Researcher: The target is the bacterial ribonuclease P protein component: MLPREHRLTSGEDFRSATRHGRRAGTRTLVAHLWVPSEELPARVGFVVSKAVGPAVTRNRVKRRLRHLAREQVSSLPGSAVLVIRALPASADASYDELGRDLATALERIS

The starting nanobody, numbered sequentially along its chain, is: QVQLVESGGGLVQAGGSLRLSCAASGRTFSIDDVGWFRQAPGKEREFVAAILWDDDITYYADSVKGRFTISRDNAKNTVYLQMNSLKPEDTAVYYCAADTKGRFLGTSPSDYDYWGQGTQVTVSS

Modelled complex:
């Protein structure tokens, strides 16, 4: 579970990350990383498009990515805003595949 | 294949409050986010607020920050706009709109592909 202090809640930061942040895509997900000038804890947000599948599937994918991101949050810059967008292939991916793709995306945008 | 119906509009005195509802039906699983827009007579439709369908991430126009709160109840497929400290300038037809194409928290009407018929809000001084 991602701690509350690391959960993205600001729509302004969400829009900044997805529209202006650094972007890296993998087979199962896209990561957007934006580092604002403010000194706040790193925060992570998630979007799972309708193309991933029915609501049960999207909720499962979101829960798995939220859990995986907890392990990565400590490696982010201290003010970073990370948005993770799940792609259709995430529906059929294993937990380990999602974890590897997340790590790959973060390495590419770091 | 998404239908949106607004309700909760009416006449209210300045300083008062209203809560608008946007009930979604049809292929609601396809909704990525919902926005509220408003249109005063003779003006263009302007952005008010938006919320992700599956998260509590919200975005507000500067003119309504601190006074309006957008929220959702996905068990009821409904999005709400709580409007407090209403001013005569808030008088408009309010529309809810759904984005099903992954634009997430867009502020332009063109970012939304399904629209309700609107509900009138009139704020008297």
């Amino acid at each position: 579970m991602l701690p509350r202090e690391h959960r993205l809640t600001s729509g302004e930061d969400f829009r900044s990350a997805t529209r202006h942040g650094r972007r890296a895509g993998t087979r199962t997900l896209v990561a957007h990383l934006w580092v604002p000038s403010e000194e706040l804890p790193a925060r992570v947000g998630f979007v799972v498009s309708k193309a991933v599948g029915p609501a049960v599937t999207r909720n499962r994918v979101k829960r798995r990515l939220r859990h995986l991101a907890r392990e990565q949050v400590s490696s982010l810059p201290g003010s970073a805003v990370l948005v993770i967008r799940a792609l259709p292939a995430s529906a059929d991916a294993s937990y380990d595949e999602l974890g590897r793709d997340l790590a790959t995306a973060l390495e590419r945008i770091s | 294949q998404v239908q949106l119906v607004e309700s909760g509009g009416g006449l209210v005195q300045a300083g008062g409050s209203l809560r608008l509802s946007c009930a979604a039906s049809g292929r609601t699983f396809s909704i990525d986010d919902v926005g509220w827009f408003r249109q005063a007579p003779g003006k263009e439709r302007e952005f008010v607020a938006a919320i992700l369908w599956d998260d509590d991430i919200t975005y507000y126009a500067d003119s309504v920050k601190g006074r309006f709160t957008i929220s959702r109840d996905n068990a009821k497929n409904t999005v709400y706009l709580q409007m407090n400290s209403l001013k005569p300038e808030d008088t408009a037809v309010y529309y809810c709109a759904a984005d099903t194409k992954g634009r997430f928290l867009g502020t332009s009407p063109s970012d939304y592909d399904y629209w309700g018929q609107g509900t009138q809000v009139t704020v008297s001084s």

Modeller: Every structure and binding outcome here is predicted, and none is measured.

Researcher: The first step puts F29Y in the nanobody's CDR1 and L52E in CDR2. What happens?

Modeller: The variant is far less likely to bind, by the model, and has no reliable pose. Originally, L52 rests against target F14, while F29 grazes target K50 and R58. A carboxylate beside that aromatic ring may be costly, though the two substitutions aren't separated.

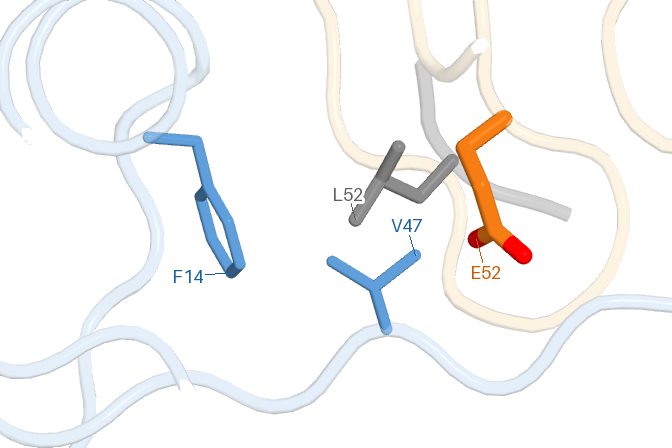
L52E is shown near target F14 and V47, with the old side chain gray, the new one orange and target residues blue. Here and below, any dashes link polar atoms that lie close in one sampled model; the text goes by what most predictions agree on, which may be fewer bonds.

Researcher: What about F29V with G106L in CDR3?

Modeller: Predicted binding becomes much less likely. Both original residues are peripheral, with G106 just brushing target R19, so their contacts don't explain why the nanobody can no longer be placed with confidence.

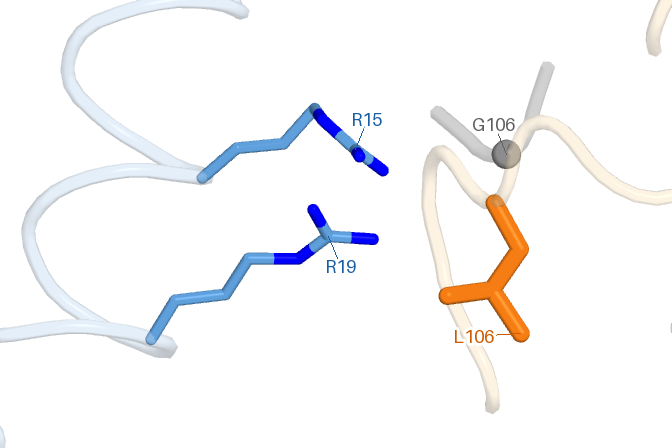
G106L is shown with target R15 and R19.

Researcher: And D56E in CDR2 with L105D in CDR3?

Modeller: By the model, this is far less likely to bind, and its pose is uncertain. D56 only skims target T9, but L105 lies against target G11, F14 and R15, with a backbone hydrogen bond to R15. A short, charged aspartate probably cannot replace that nonpolar packing.

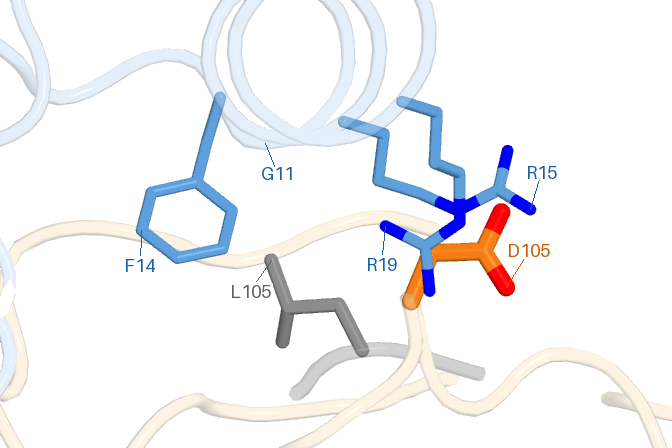
L105D is overlaid on the earlier pose, beside target G11, F14, R15 and R19.

Researcher: How do L52A and the CDR3 substitution F104L fare?

Modeller: They leave binding much less likely in the prediction, with no dependable pose. L52 and F104 both contact target F14, and F104 also meets target V47 and R85. Shrinking both plausibly removes too much cover from this hydrophobic patch.

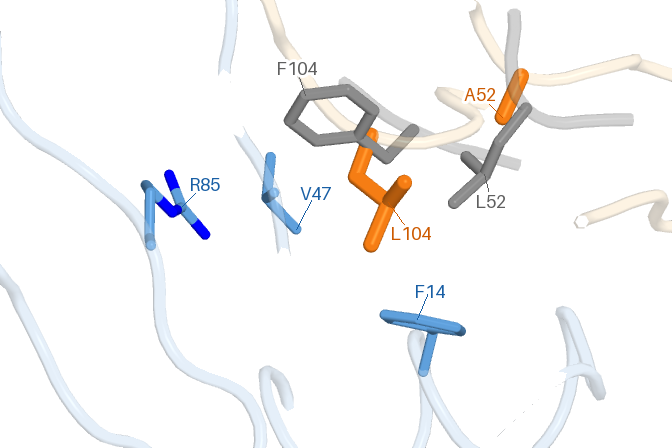
F104L and L52A appear with target F14, V47 and R85.

Researcher: Next is D54I in CDR2 with T100S in CDR3.

Modeller: The model makes this far less likely to bind and cannot settle its placement. D54 forms a salt bridge with target R58 and a backbone hydrogen bond to target K62, whereas T100 hardly reaches target K50. Isoleucine cannot pair with arginine's charge, which may contribute.

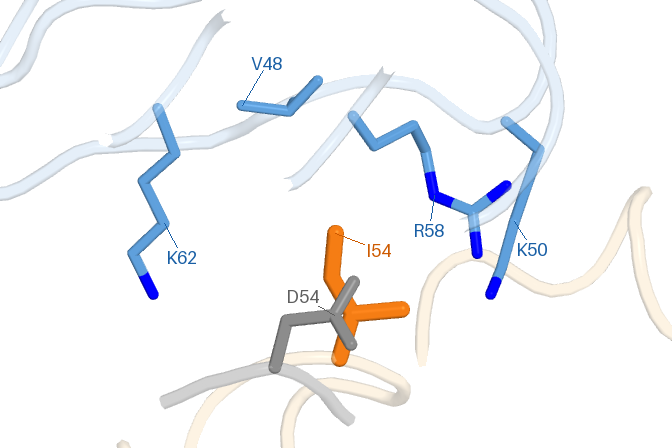
D54I is shown among target V48, K50, R58 and K62.

Researcher: What if D32K in CDR1 accompanies L105D?

Modeller: Binding is again much less likely, by the model, and no clear pose emerges. D32 sits at the edge of target V48, S49 and K50. Lysine there might repel K50, compounding the loss of the leucine that covers target F14.

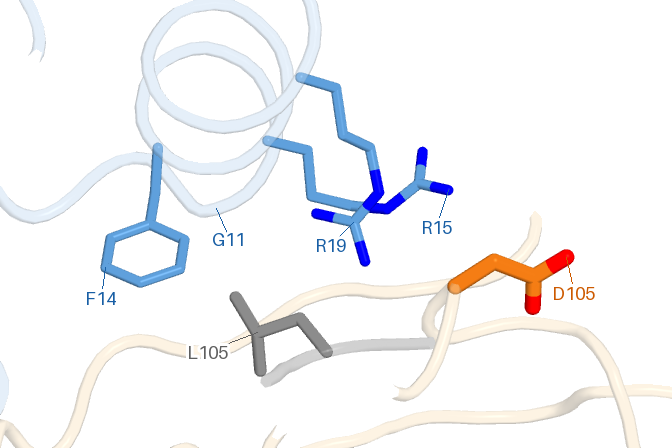
L105D is superimposed on the earlier pose, near target G11, F14, R15 and R19.

Researcher: What do T100I and T107I do in CDR3?

Modeller: The pair is predicted to be far less likely to bind, without a trustworthy pose. The threonines only brush target K50 and R15, respectively. Isoleucine removes their hydroxyls, but such light contacts offer little explanation.

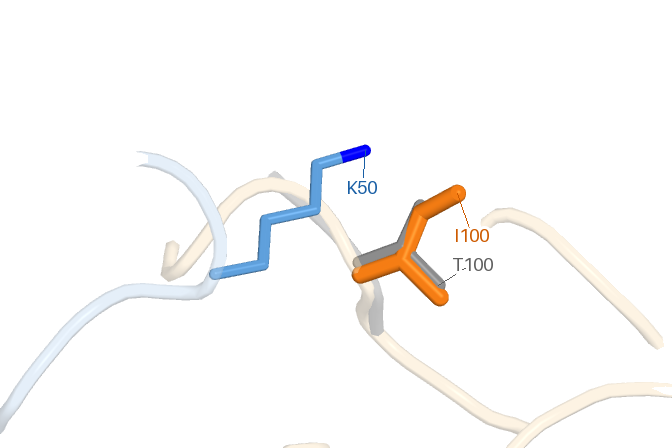
T100I is laid onto the earlier pose beside target K50.

Researcher: And two arginines, S30R in CDR1 and D54R?

Modeller: That variant is less likely to bind, by the model, and its placement is unclear. S30 lies at the fringe of target K50, and D54 pairs with target R58. Trading that salt bridge for added positive charge probably suits this basic surface poorly.

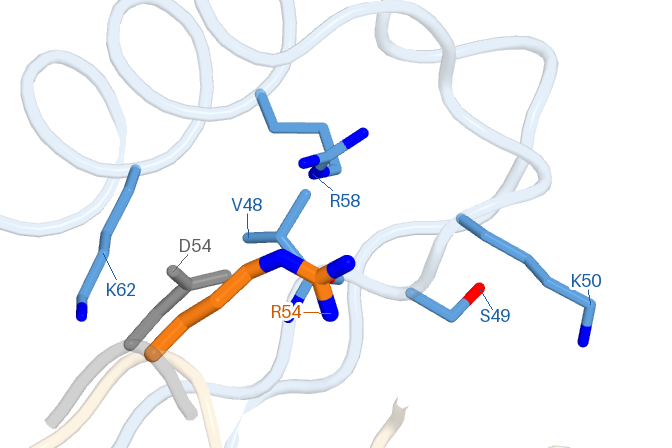
D54R appears with target V48, S49, K50, R58 and K62.

Researcher: Suppose F104L comes with F29L.

Modeller: The predicted chance of binding falls. L29 now packs against target K50. L104 keeps the contacts with target F14 and V47 and the backbone hydrogen bond to target R19, but loses target R85. The ring's broader reach may matter more than the CDR1 gain.

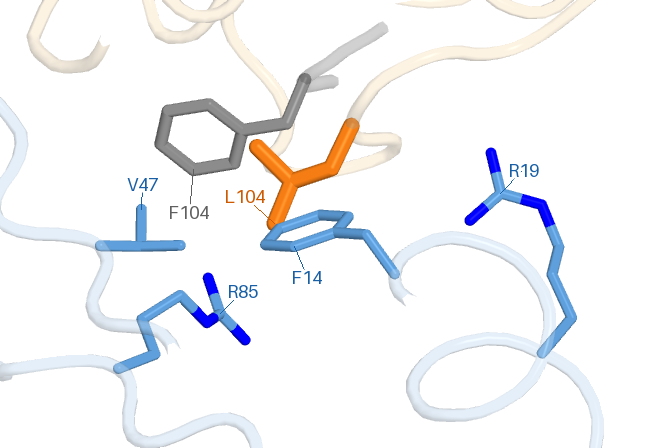
F104L is shown with target F14, R19, V47 and R85.

Researcher: How about L52M with G102L in CDR3?

Modeller: It comes out far less likely to bind, and the model finds no convincing pose. L52 contacts target F14, while G102 scarcely meets target R85. Flexible methionine might pack less well, or leucine might crowd the loop; this step cannot distinguish them.

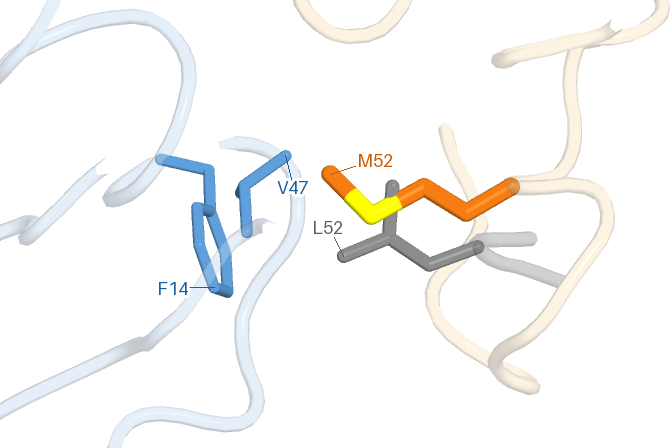
L52M appears beside target F14 and V47.

Researcher: What follows from T58V in CDR2 with T107Y?

Modeller: Modelled binding is much less likely, with the pose unresolved. T58 makes a backbone-to-backbone hydrogen bond with target G11, which valine could in principle keep, and T107 only skims target R15. The contacts leave this result unexplained.

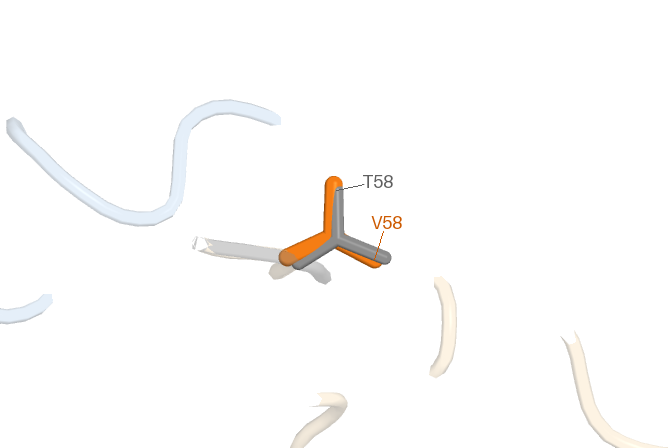
T58V is overlaid on the earlier pose, with no target residue close enough to draw.

Researcher: And D32R with F104M?

Modeller: The model rates it less likely to bind. M104 retains target F14 and the backbone bond to target R19, but gives up target V47 and R85. R32 merely grazes target S49, and binder R103 now sits near the like-charged R19. Thinner packing and repulsion could both contribute.

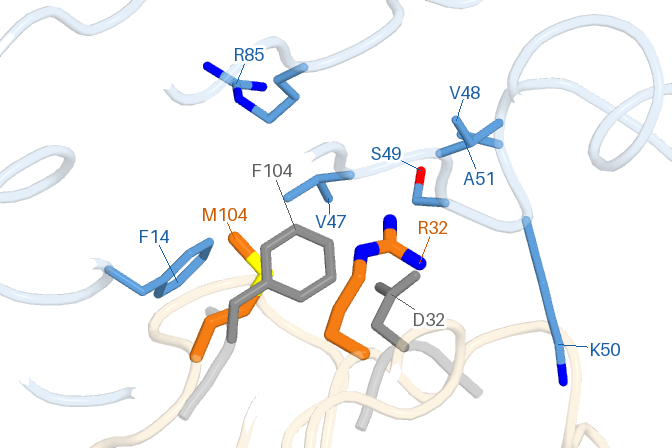
F104M and D32R are shown with target residues including F14, V47, S49, K50 and R85.

Researcher: What about two aspartates, S30D and G102D?

Modeller: This variant is more likely to bind, by the model, and becomes the parent sequence. Where G102 only brushes target R85, D102 hydrogen-bonds to target S49. D30, like the serine, hardly touches target K50. Elsewhere, binder D32 gains a salt bridge with K50, and binder T58 adds a backbone bond with target T9. Extra negative charge plausibly suits this basic region, though neither substitution can take sole credit.

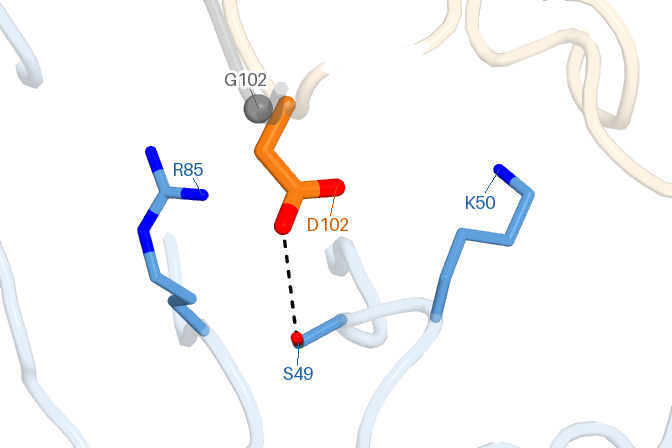
G102D appears with target S49, K50 and R85.

Researcher: On that parent sequence, what do F29W and the CDR2 substitution D55E do?

Modeller: They make predicted binding far less likely. The salt bridge from position 55 shifts from target R66 to K62, and W29 only skims target K50. Binder D102 gains a salt bridge with target R85, and F104 reaches target T18. However, binder I57 loses target L8 and T9, and T58 loses its backbone bond to T9. Loosening that CDR2 stretch may outweigh the gains.

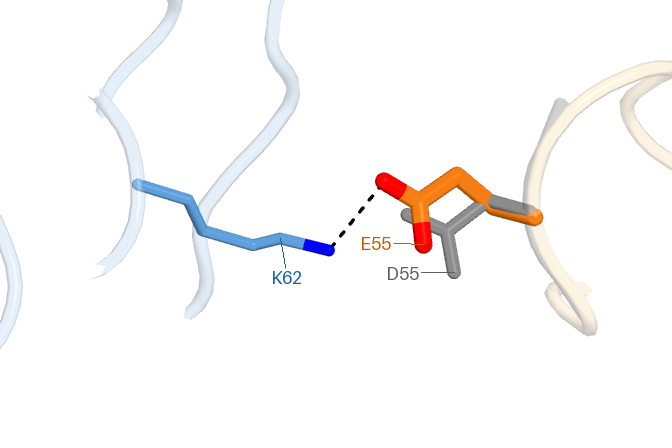
D55E is shown near target K62, with the old binder laid onto the new pose.

Researcher: Then I57N and T58S, both in CDR2?

Modeller: By the model, binding is much less likely, with no secure pose. I57 nestles against target L8, T9 and F14, while T58 pairs its backbone with target T9 and G11. Polar asparagine probably fits that patch poorly, and serine may hold the backbone less firmly.

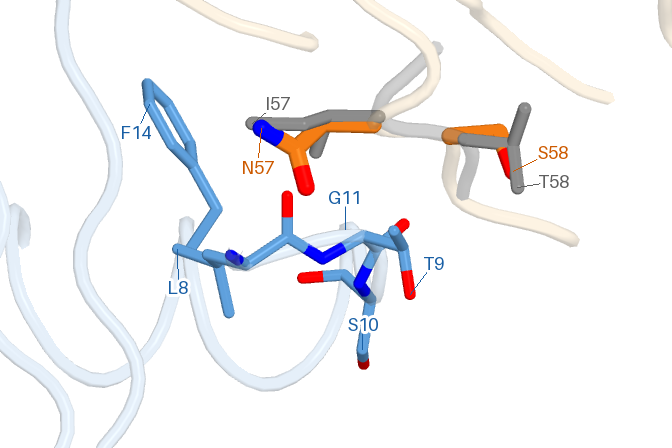
I57N and T58S are overlaid on the earlier pose, near target L8, T9, S10, G11 and F14.

Researcher: What happens with L52F and F104Y?

Modeller: Binding becomes more likely, by the model, and both join the parent sequence. L52 only grazes target F14 and V47 in the preceding parent, whereas F52 packs against both. Y104 also covers those two, although its R85 contact goes, as do the backbone bonds from binder positions 103 and 104 to target R19. Two aromatic rings may fill the hydrophobic patch better, but their contributions aren't isolated.

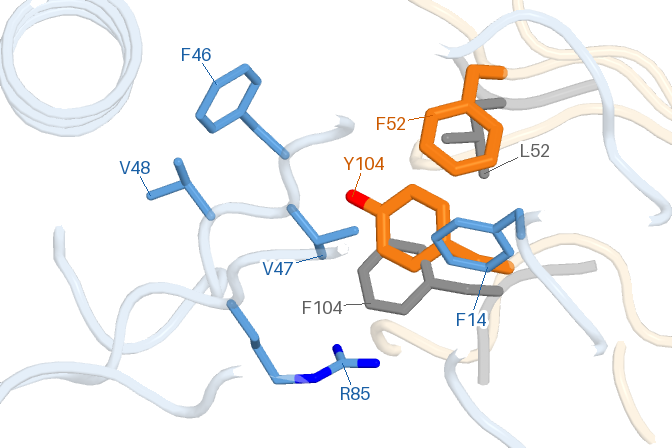
F104Y and L52F appear with target F14, F46, V47, V48 and R85.

Researcher: How does I57T with T107V compare?

Modeller: It is far less likely to bind than the new parent sequence, according to the model, and lacks a reliable pose. T107 is marginal to target R15, but I57 covers target L8, T9 and F14. Threonine keeps the branching but is smaller and more polar, probably weakening that packing.

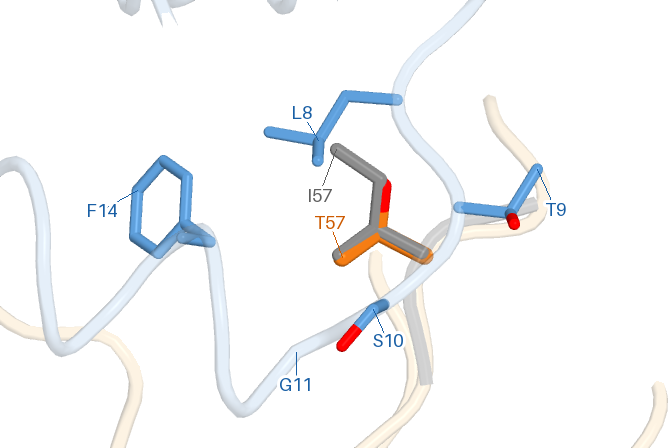
I57T is superimposed on the earlier pose, beside target L8, T9, S10, G11 and F14.

Researcher: And D32V with D102T?

Modeller: The modelled likelihood of binding drops sharply, leaving the placement uncertain. D32 forms a salt bridge with target K50, while D102 lies against target S49 and K50 and hydrogen-bonds to the K50 backbone. Removing both carboxylates probably costs attraction to that lysine.

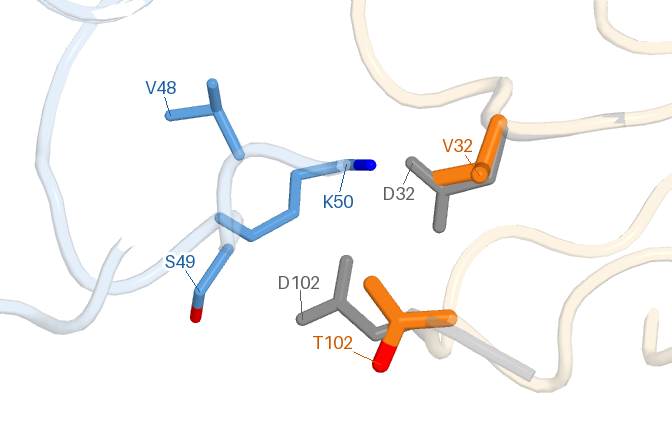
D102T and D32V are laid onto the earlier pose, near target V48, S49 and K50.

Researcher: What if D32 stays, and D102T comes with G106N?

Modeller: That too is much less likely to bind, by the model, with no settled pose. G106 only brushes target R15. The shared D102T suggests that aspartate matters beside target S49 and K50, although replacing glycine could also strain the loop.

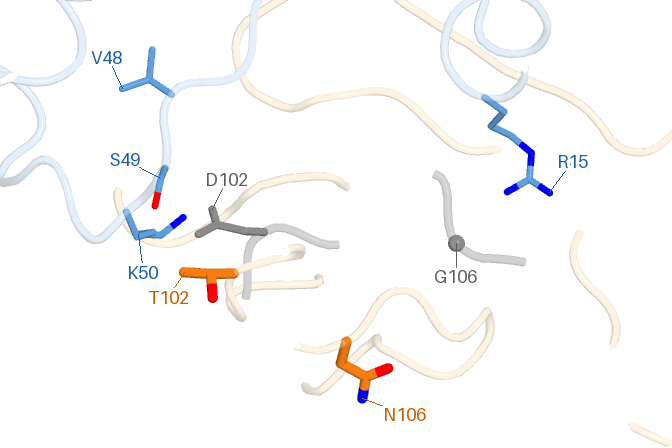
D102T and G106N are overlaid on the earlier pose, with target R15, V48, S49 and K50.

Researcher: Which design is best overall?

Modeller: The one carrying S30D, L52F, G102D and F104Y. By the model it is far more likely to bind than the start, with moderate confidence in its interface: QVQLVESGGGLVQAGGSLRLSCAASGRTFDIDDVGWFRQAPGKEREFVAAIFWDDDITYYADSVKGRFTISRDNAKNTVYLQMNSLKPEDTAVYYCAADTKDRYLGTSPSDYDYWGQGTQVTVSS

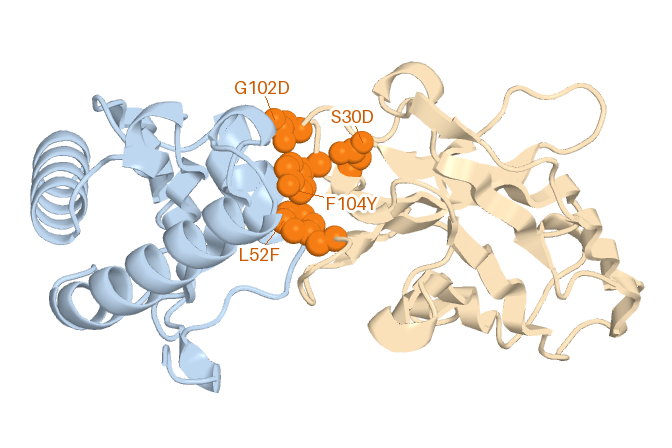
The whole final complex has the target in pale blue, the binder in pale orange and side chains that differ from the start as orange spheres.

Researcher: So what does this target want from a binder?

Modeller: The predictions favor hydrophobic cover around target F14. Aromatic binder residues at 52 and 104 span F14 and V47, with binder I57 reaching target L8 and T9, and Y59 and L105 lying against target G11 and R15. Binder T58 supplies backbone pairing with target T9 and G11.

Around that core, they favor complementary charge: binder D30, D32 and D102 near target K50, D55 against target K62, and framework K65 against target E12.

They disfavor small or polar replacements at binder positions 52, 57 and 105, nonaromatic ones at 104, and positive charge facing target K50 and R58. Even lightly contacting positions such as 29, 106 and 107 cannot be assumed free to change. Because the substitutions all come in pairs, each single-position preference remains an inference.